Biochemist: The target is a bacterial chaperone of the HypC/HybG/HupF family, which helps hydrogenases mature. The binder is an 87-residue minibinder.

Target sequence: MCLAIPAKVISVEGKLATVELAGTRAQARLDALGEEVRAGDWLLIHTGFAIRRLDPQDAQETLKLFDELFSSLEREDAG

Starting design: GEEELLTSRFLEYLRKFLRDLRRVSREYDDYDEAKERATELKEEFIDEVKEEVEDEEEIEIIEAIADEILATFLRIFKRVLARKKRS

Where do they meet?

Structural biologist: The site spans the target's N-terminus, neighboring strands and loops, and helical C-terminal region. All structures and binding effects here are computed, and only experiments could confirm them.

Biochemist: What do the swaps I61L and I69H do to the starting design?

Structural biologist: Predicted binding is about the same. Both sit in the binder's third helix. L61 keeps isoleucine's contact with target H46, while H69 still meets target L3 and F66 and adds A4. Neither is kept.

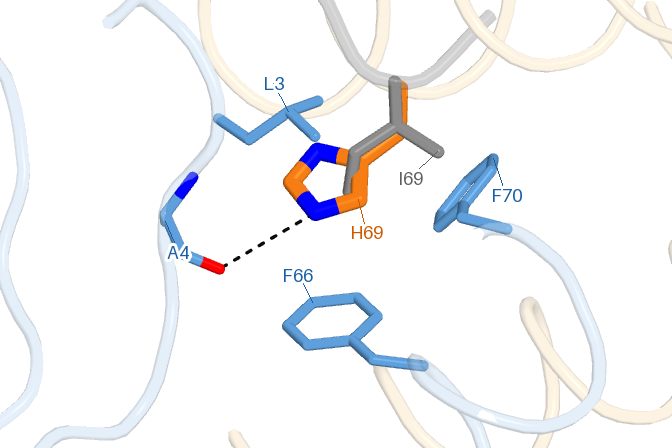
Binder swap I69H beside target L3, A4, F66 and F70, with the old side chain gray, the new one orange and target residues blue. Throughout, dashed lines are the polar contacts of just the one model drawn; some don't hold up in repeat predictions, and the text doesn't count them.

Biochemist: And E3D, S8E and E58V?

Structural biologist: That design is a poorer predicted binder. In the binder's opening loop, D3 escapes the like charge of target E35, but E8 trades a hydrogen bond to target D58 for proximity to acidic D55. In the third helix, V58 cannot keep the salt bridge to target R52.

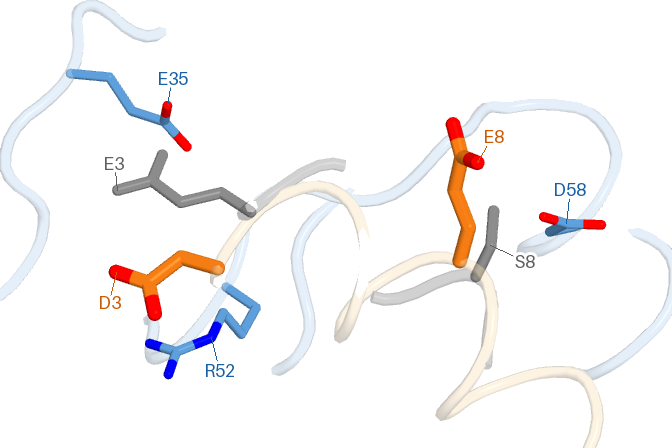
Binder swaps S8E and E3D with target E35, R52 and D58.

Biochemist: What about L5M with V80A?

Structural biologist: They are predicted to boost binding, and this becomes the current lead. Binder L5 had no stable contact, whereas M5 lies against target I51 and makes backbone hydrogen bonds with I51 and R52. In the third helix, A80 gives up valine's contacts with target L73 and E76 and only grazes D77. Anchoring the loop plausibly outweighs that loss, though neither swap appears alone.

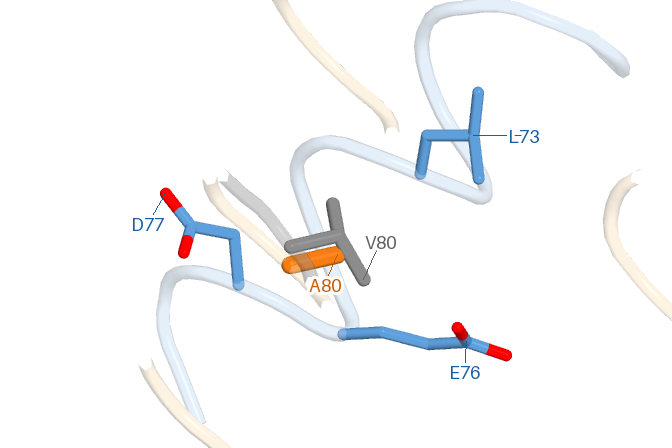
Binder swap V80A with target L73, E76 and D77.

Biochemist: How do T7D, E51A and E68D fare?

Structural biologist: They are predicted to diminish binding. Binder D7 gains a salt bridge to target R52, but binder E4 loses its own. Position 51, in the second helix, stays out of contact. The shorter D68, in the third, leaves target L3 for M1 and a hydrogen bond to C2's backbone.

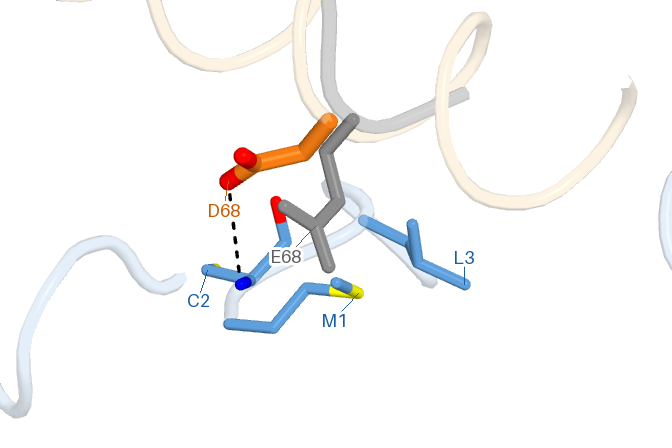
Binder swap E68D with target M1, C2 and L3.

Biochemist: And E2R, L14Q and T72E?

Structural biologist: This is a better predicted binder and becomes the current lead. In the first helix, Q14 keeps leucine's contact with target F66, leaves T62, and hydrogen-bonds to the backbone of target L3 and A4, which a leucine side chain cannot do. The longer E72 reaches target M1 and L3 as well as F70, while R2 loses contact with target G34. Gripping the target's N-terminus may explain the shared gain.

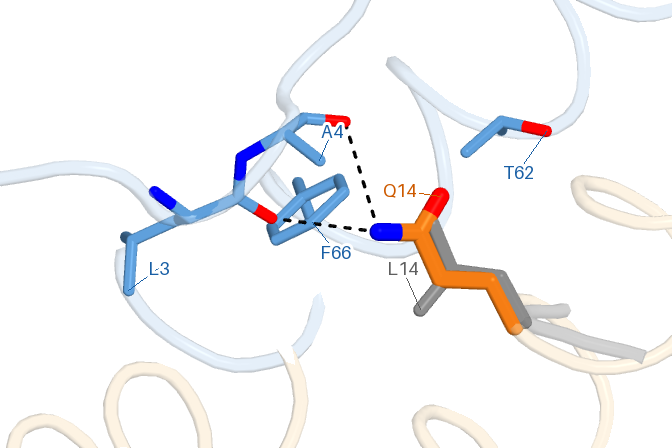
Binder swap L14Q with target L3, A4, T62 and F66.

Biochemist: What follows from Q14F with I69H?

Structural biologist: A far poorer predicted binder. F14 touches target T62 but forfeits glutamine's hydrogen bonds and its F66 contact. H69 bonds to the backbone of target A4, apparently without compensating, and binder M5 loses its bond to target R52.

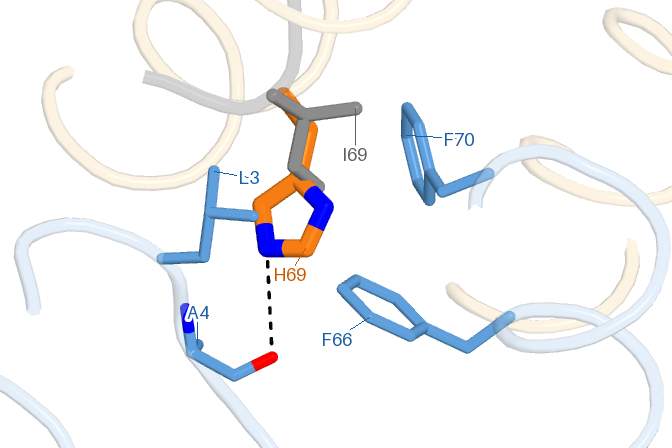
Binder swap I69H with target L3, A4, F66 and F70.

Biochemist: Suppose I69H comes with E68D?

Structural biologist: The pair is predicted to diminish binding. D68 still touches target C2, but position 69 shifts from target L3 to F66. Binder Q14 loses its bond to L3, and binder E72 loses target M1, suggesting a looser hold on the N-terminus.

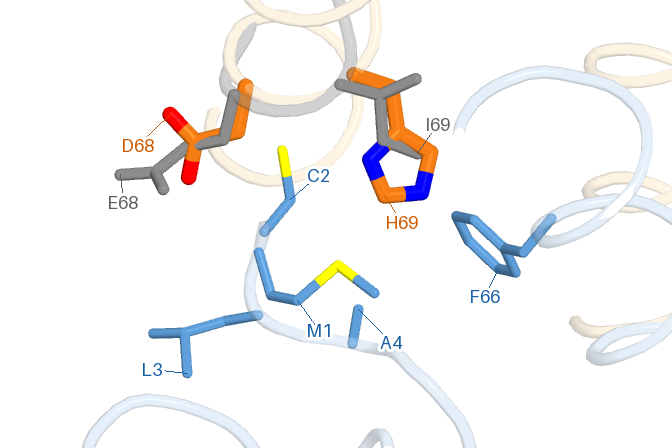
Binder swaps I69H and E68D with target M1, C2, L3, A4 and F66.

Biochemist: What about L11V, R15S and I65W?

Structural biologist: They are predicted to diminish binding sharply, with no reliable placement of the binder. In the current lead's first helix, L11 nestles among target P6, L54, D58 and T62, while R15 salt-bridges D58 and hydrogen-bonds to T62. Smaller residues probably cannot reach as far, and tryptophan may crowd target A4, which binder I65 touches.

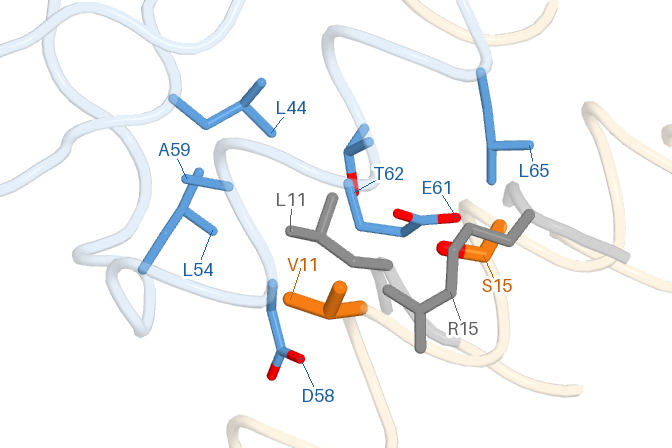
Binder swaps L11V and R15S with target L44, L54, D58, A59, E61, T62 and L65.

Biochemist: And R22I with R26Q, further along the first helix?

Structural biologist: Predicted binding hardly changes. I22 loses the salt bridge to target E68 but rests against E68 and L69, so nonpolar contact seems an adequate substitute. Position 26 has no lasting contact either way.

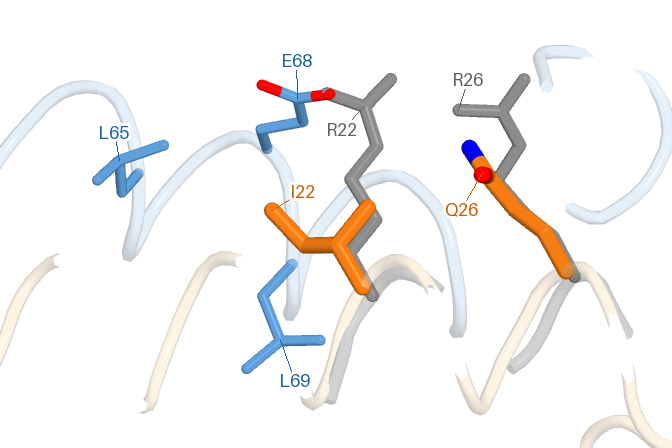
Binder swaps R22I and R26Q with target L65, E68 and L69.

Biochemist: What if R22I comes with S25A and S87Q?

Structural biologist: Predicted binding again holds level, so the current lead stays. I22 behaves as before, and binder R26 takes over the salt bridge to target E68. A25 loses a faint touch on target L73, and the binder's terminal position 87 remains free.

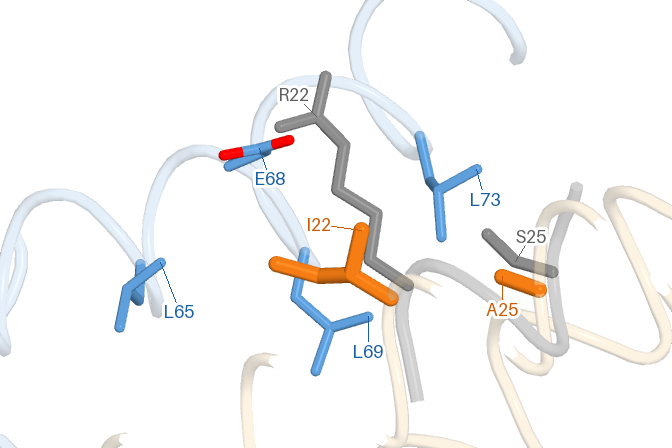
Binder swaps R22I and S25A with target L65, E68, L69 and L73.

Biochemist: And S25A with I69H?

Structural biologist: It is a poorer predicted binder. Position 25 still only brushes target L73. H69 adds target F66 and bonds to L3's backbone, while binder Q14 loses that bond. Histidine was tolerated alongside binder L14, so it may be interfering with the glutamine.

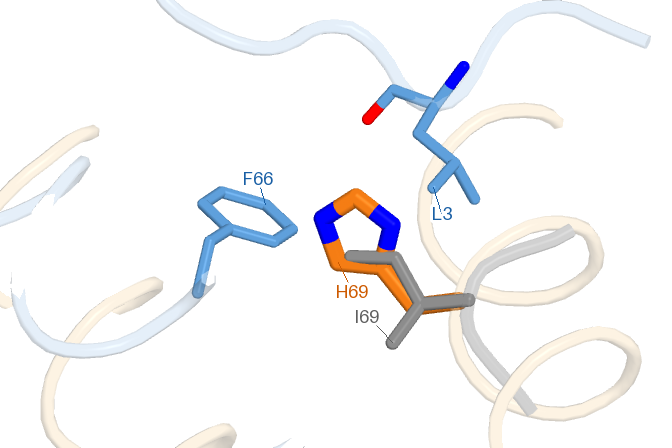
Binder swap I69H with target L3 and F66.

Biochemist: How about E4Q, L18D and R79N?

Structural biologist: This is a much poorer predicted binder, and its pose is uncertain. Q4 lacks the charge that paired with target R52. D18 replaces a first-helix leucine lying against target L65 and F66, where burying a charge is likely costly. Binder R79 only skimmed target D77.

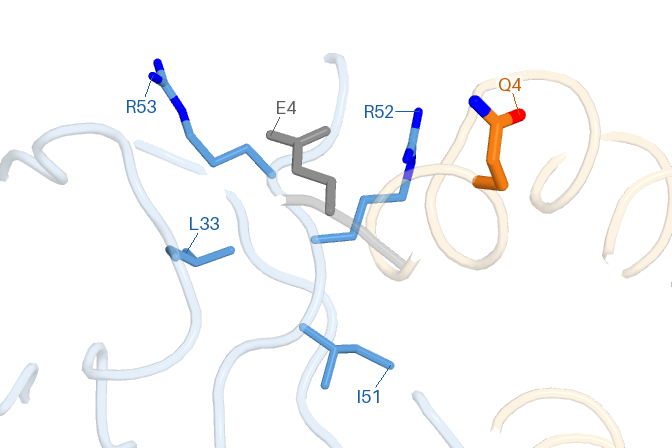
Binder swap E4Q, laid onto the earlier design's pose, with target L33, I51, R52 and R53.

Biochemist: And S8Y, L21R and I69L?

Structural biologist: They are predicted to diminish binding greatly, leaving no trustworthy pose. R21 puts a charge where first-helix leucine met target L69. Y8 adds bulk near target R52 and D58, and position 69 changes shape beside target L3. Any could contribute.

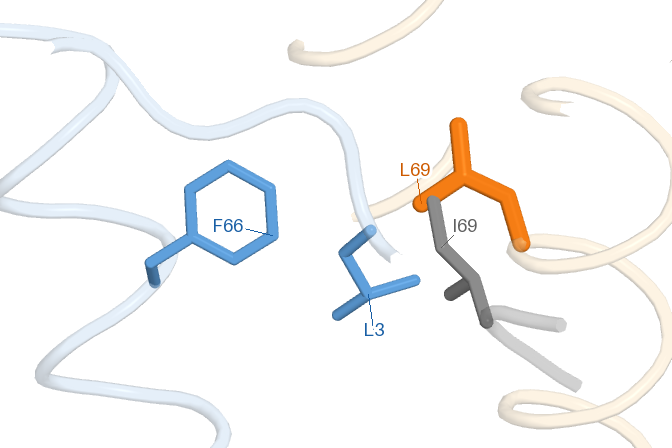
Binder swap I69L with target L3 and F66.

Biochemist: What do I65T and I69N do?

Structural biologist: They make a far poorer predicted binder. T65 still touches target A4, but N69 only grazes target L3, F66 and F70, and binder M5 loses its hold on target I51 and R52. Smaller, polar side chains probably suit this greasy patch badly.

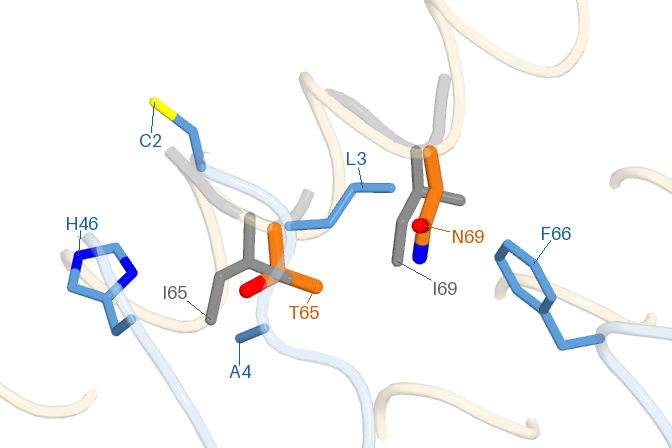
Binder swaps I65T and I69N with target C2, L3, A4, H46 and F66.

Biochemist: And L6W with R83K?

Structural biologist: Together they are predicted to diminish binding. In the binder's loop, position 6 moves from target I51 to R52, and binder E4 loses its R52 salt bridge. K83, ending the third helix, touches target D77 without arginine's salt bridge.

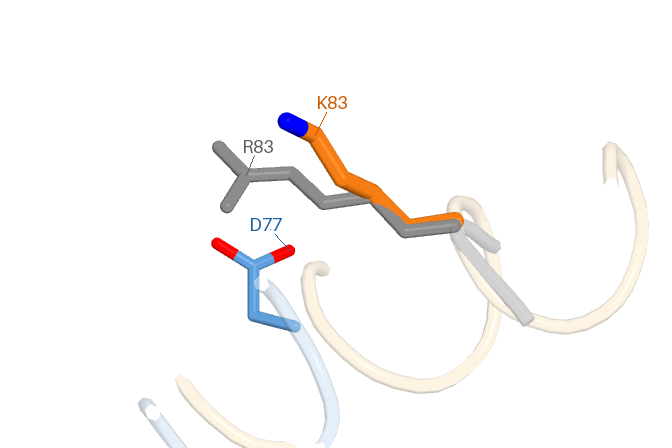
Binder swap R83K with target D77.

Biochemist: What about L18I and F77L?

Structural biologist: The result is a poorer predicted binder. I18 keeps target L65 and F66 and adds L69, which binder L21 loses. Third-helix position 77 remains marginal at target L73. These contacts don't clearly explain the drop.

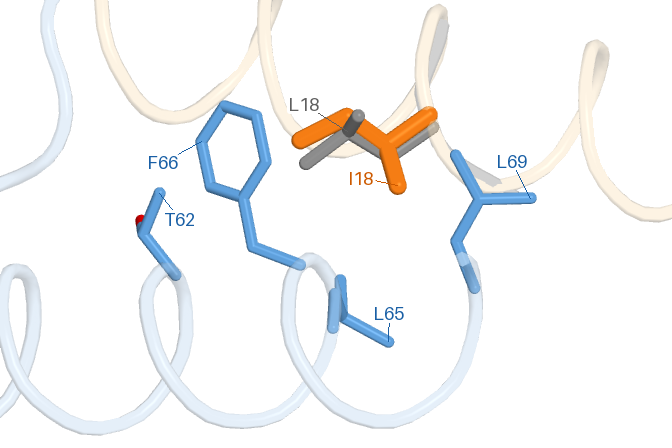
Binder swap L18I with target T62, L65, F66 and L69.

Biochemist: And E3D with F10Y?

Structural biologist: Predicted binding is essentially unchanged, and neither is kept. Position 3 still skims target A32 and G34. In the first helix, tyrosine's ring meets target L44 as phenylalanine's did.

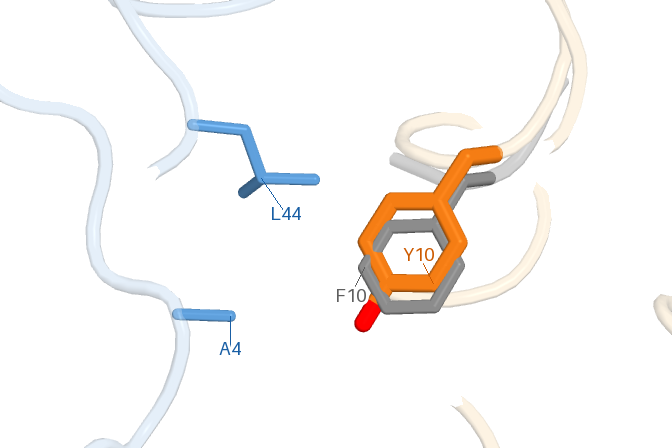
Binder swap F10Y with target A4 and L44.

Biochemist: How do I61L and E68D fare?

Structural biologist: They are predicted to diminish binding. L61 keeps target H46 and adds I51, and D68 keeps target C2 and bonds to H46. However, binder L6, L11 and Q14 lose their links to target I51, P6 and L3, respectively. Every design with E68D falls behind, though that swap never appears alone.

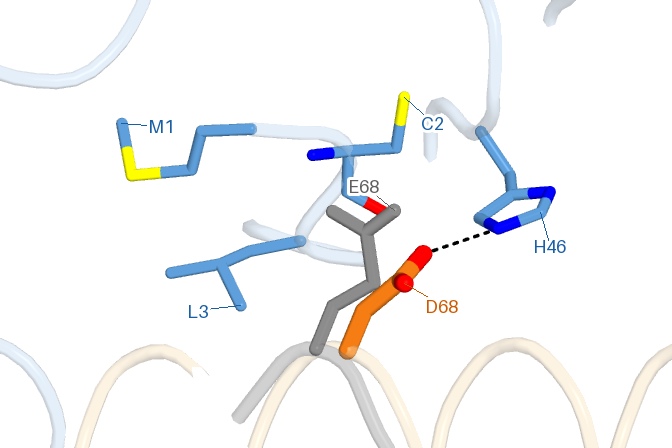
Binder swap E68D with target M1, C2, L3 and H46.

Biochemist: Which design is best overall?

Structural biologist: The one carrying E2R, L5M, L14Q, T72E and V80A. It is a better predicted binder than the start, with a confidently modelled interface.

Final design: GREEMLTSRFLEYQRKFLRDLRRVSREYDDYDEAKERATELKEEFIDEVKEEVEDEEEIEIIEAIADEILAEFLRIFKRALARKKRS

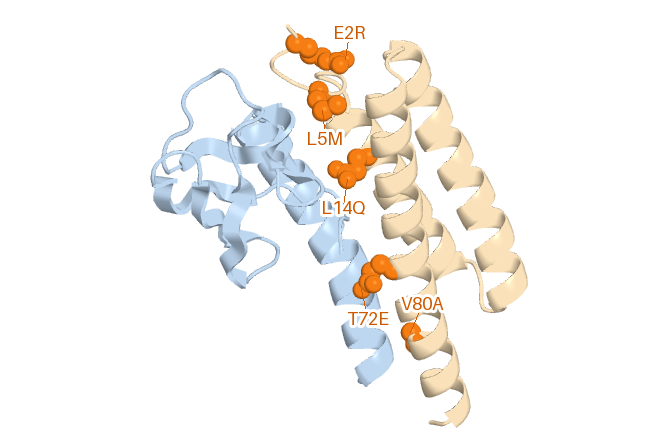
The final complex, with the target pale blue, the binder pale orange and side chains that differ from the start as orange spheres.

Biochemist: So what does this target want?

Structural biologist: The predictions favor nonpolar contact bordered by well-placed polar groups, though grouped swaps make each position's role an inference. Binder L11, L18, L21, F73 and I76 cover the target's helical face, with an aromatic ring at 10 against target L44. At the target's N-terminus, binder I65 and I69 supply hydrophobic bulk, Q14 bonds to the backbone, and E68 and E72 offer reach. Binder M5 and L6 hold target I51, while binder E4, R15 and R83 pair with target R52, D58 and D77, respectively.

Binder positions 3, 22, 26 and 87 look tolerant. The predictions argue against charges at 18 or 21, smaller residues at 11, 15 or 68, tryptophan at 6 or 65, small polar residues at 65 and 69, and histidine at 69 alongside Q14.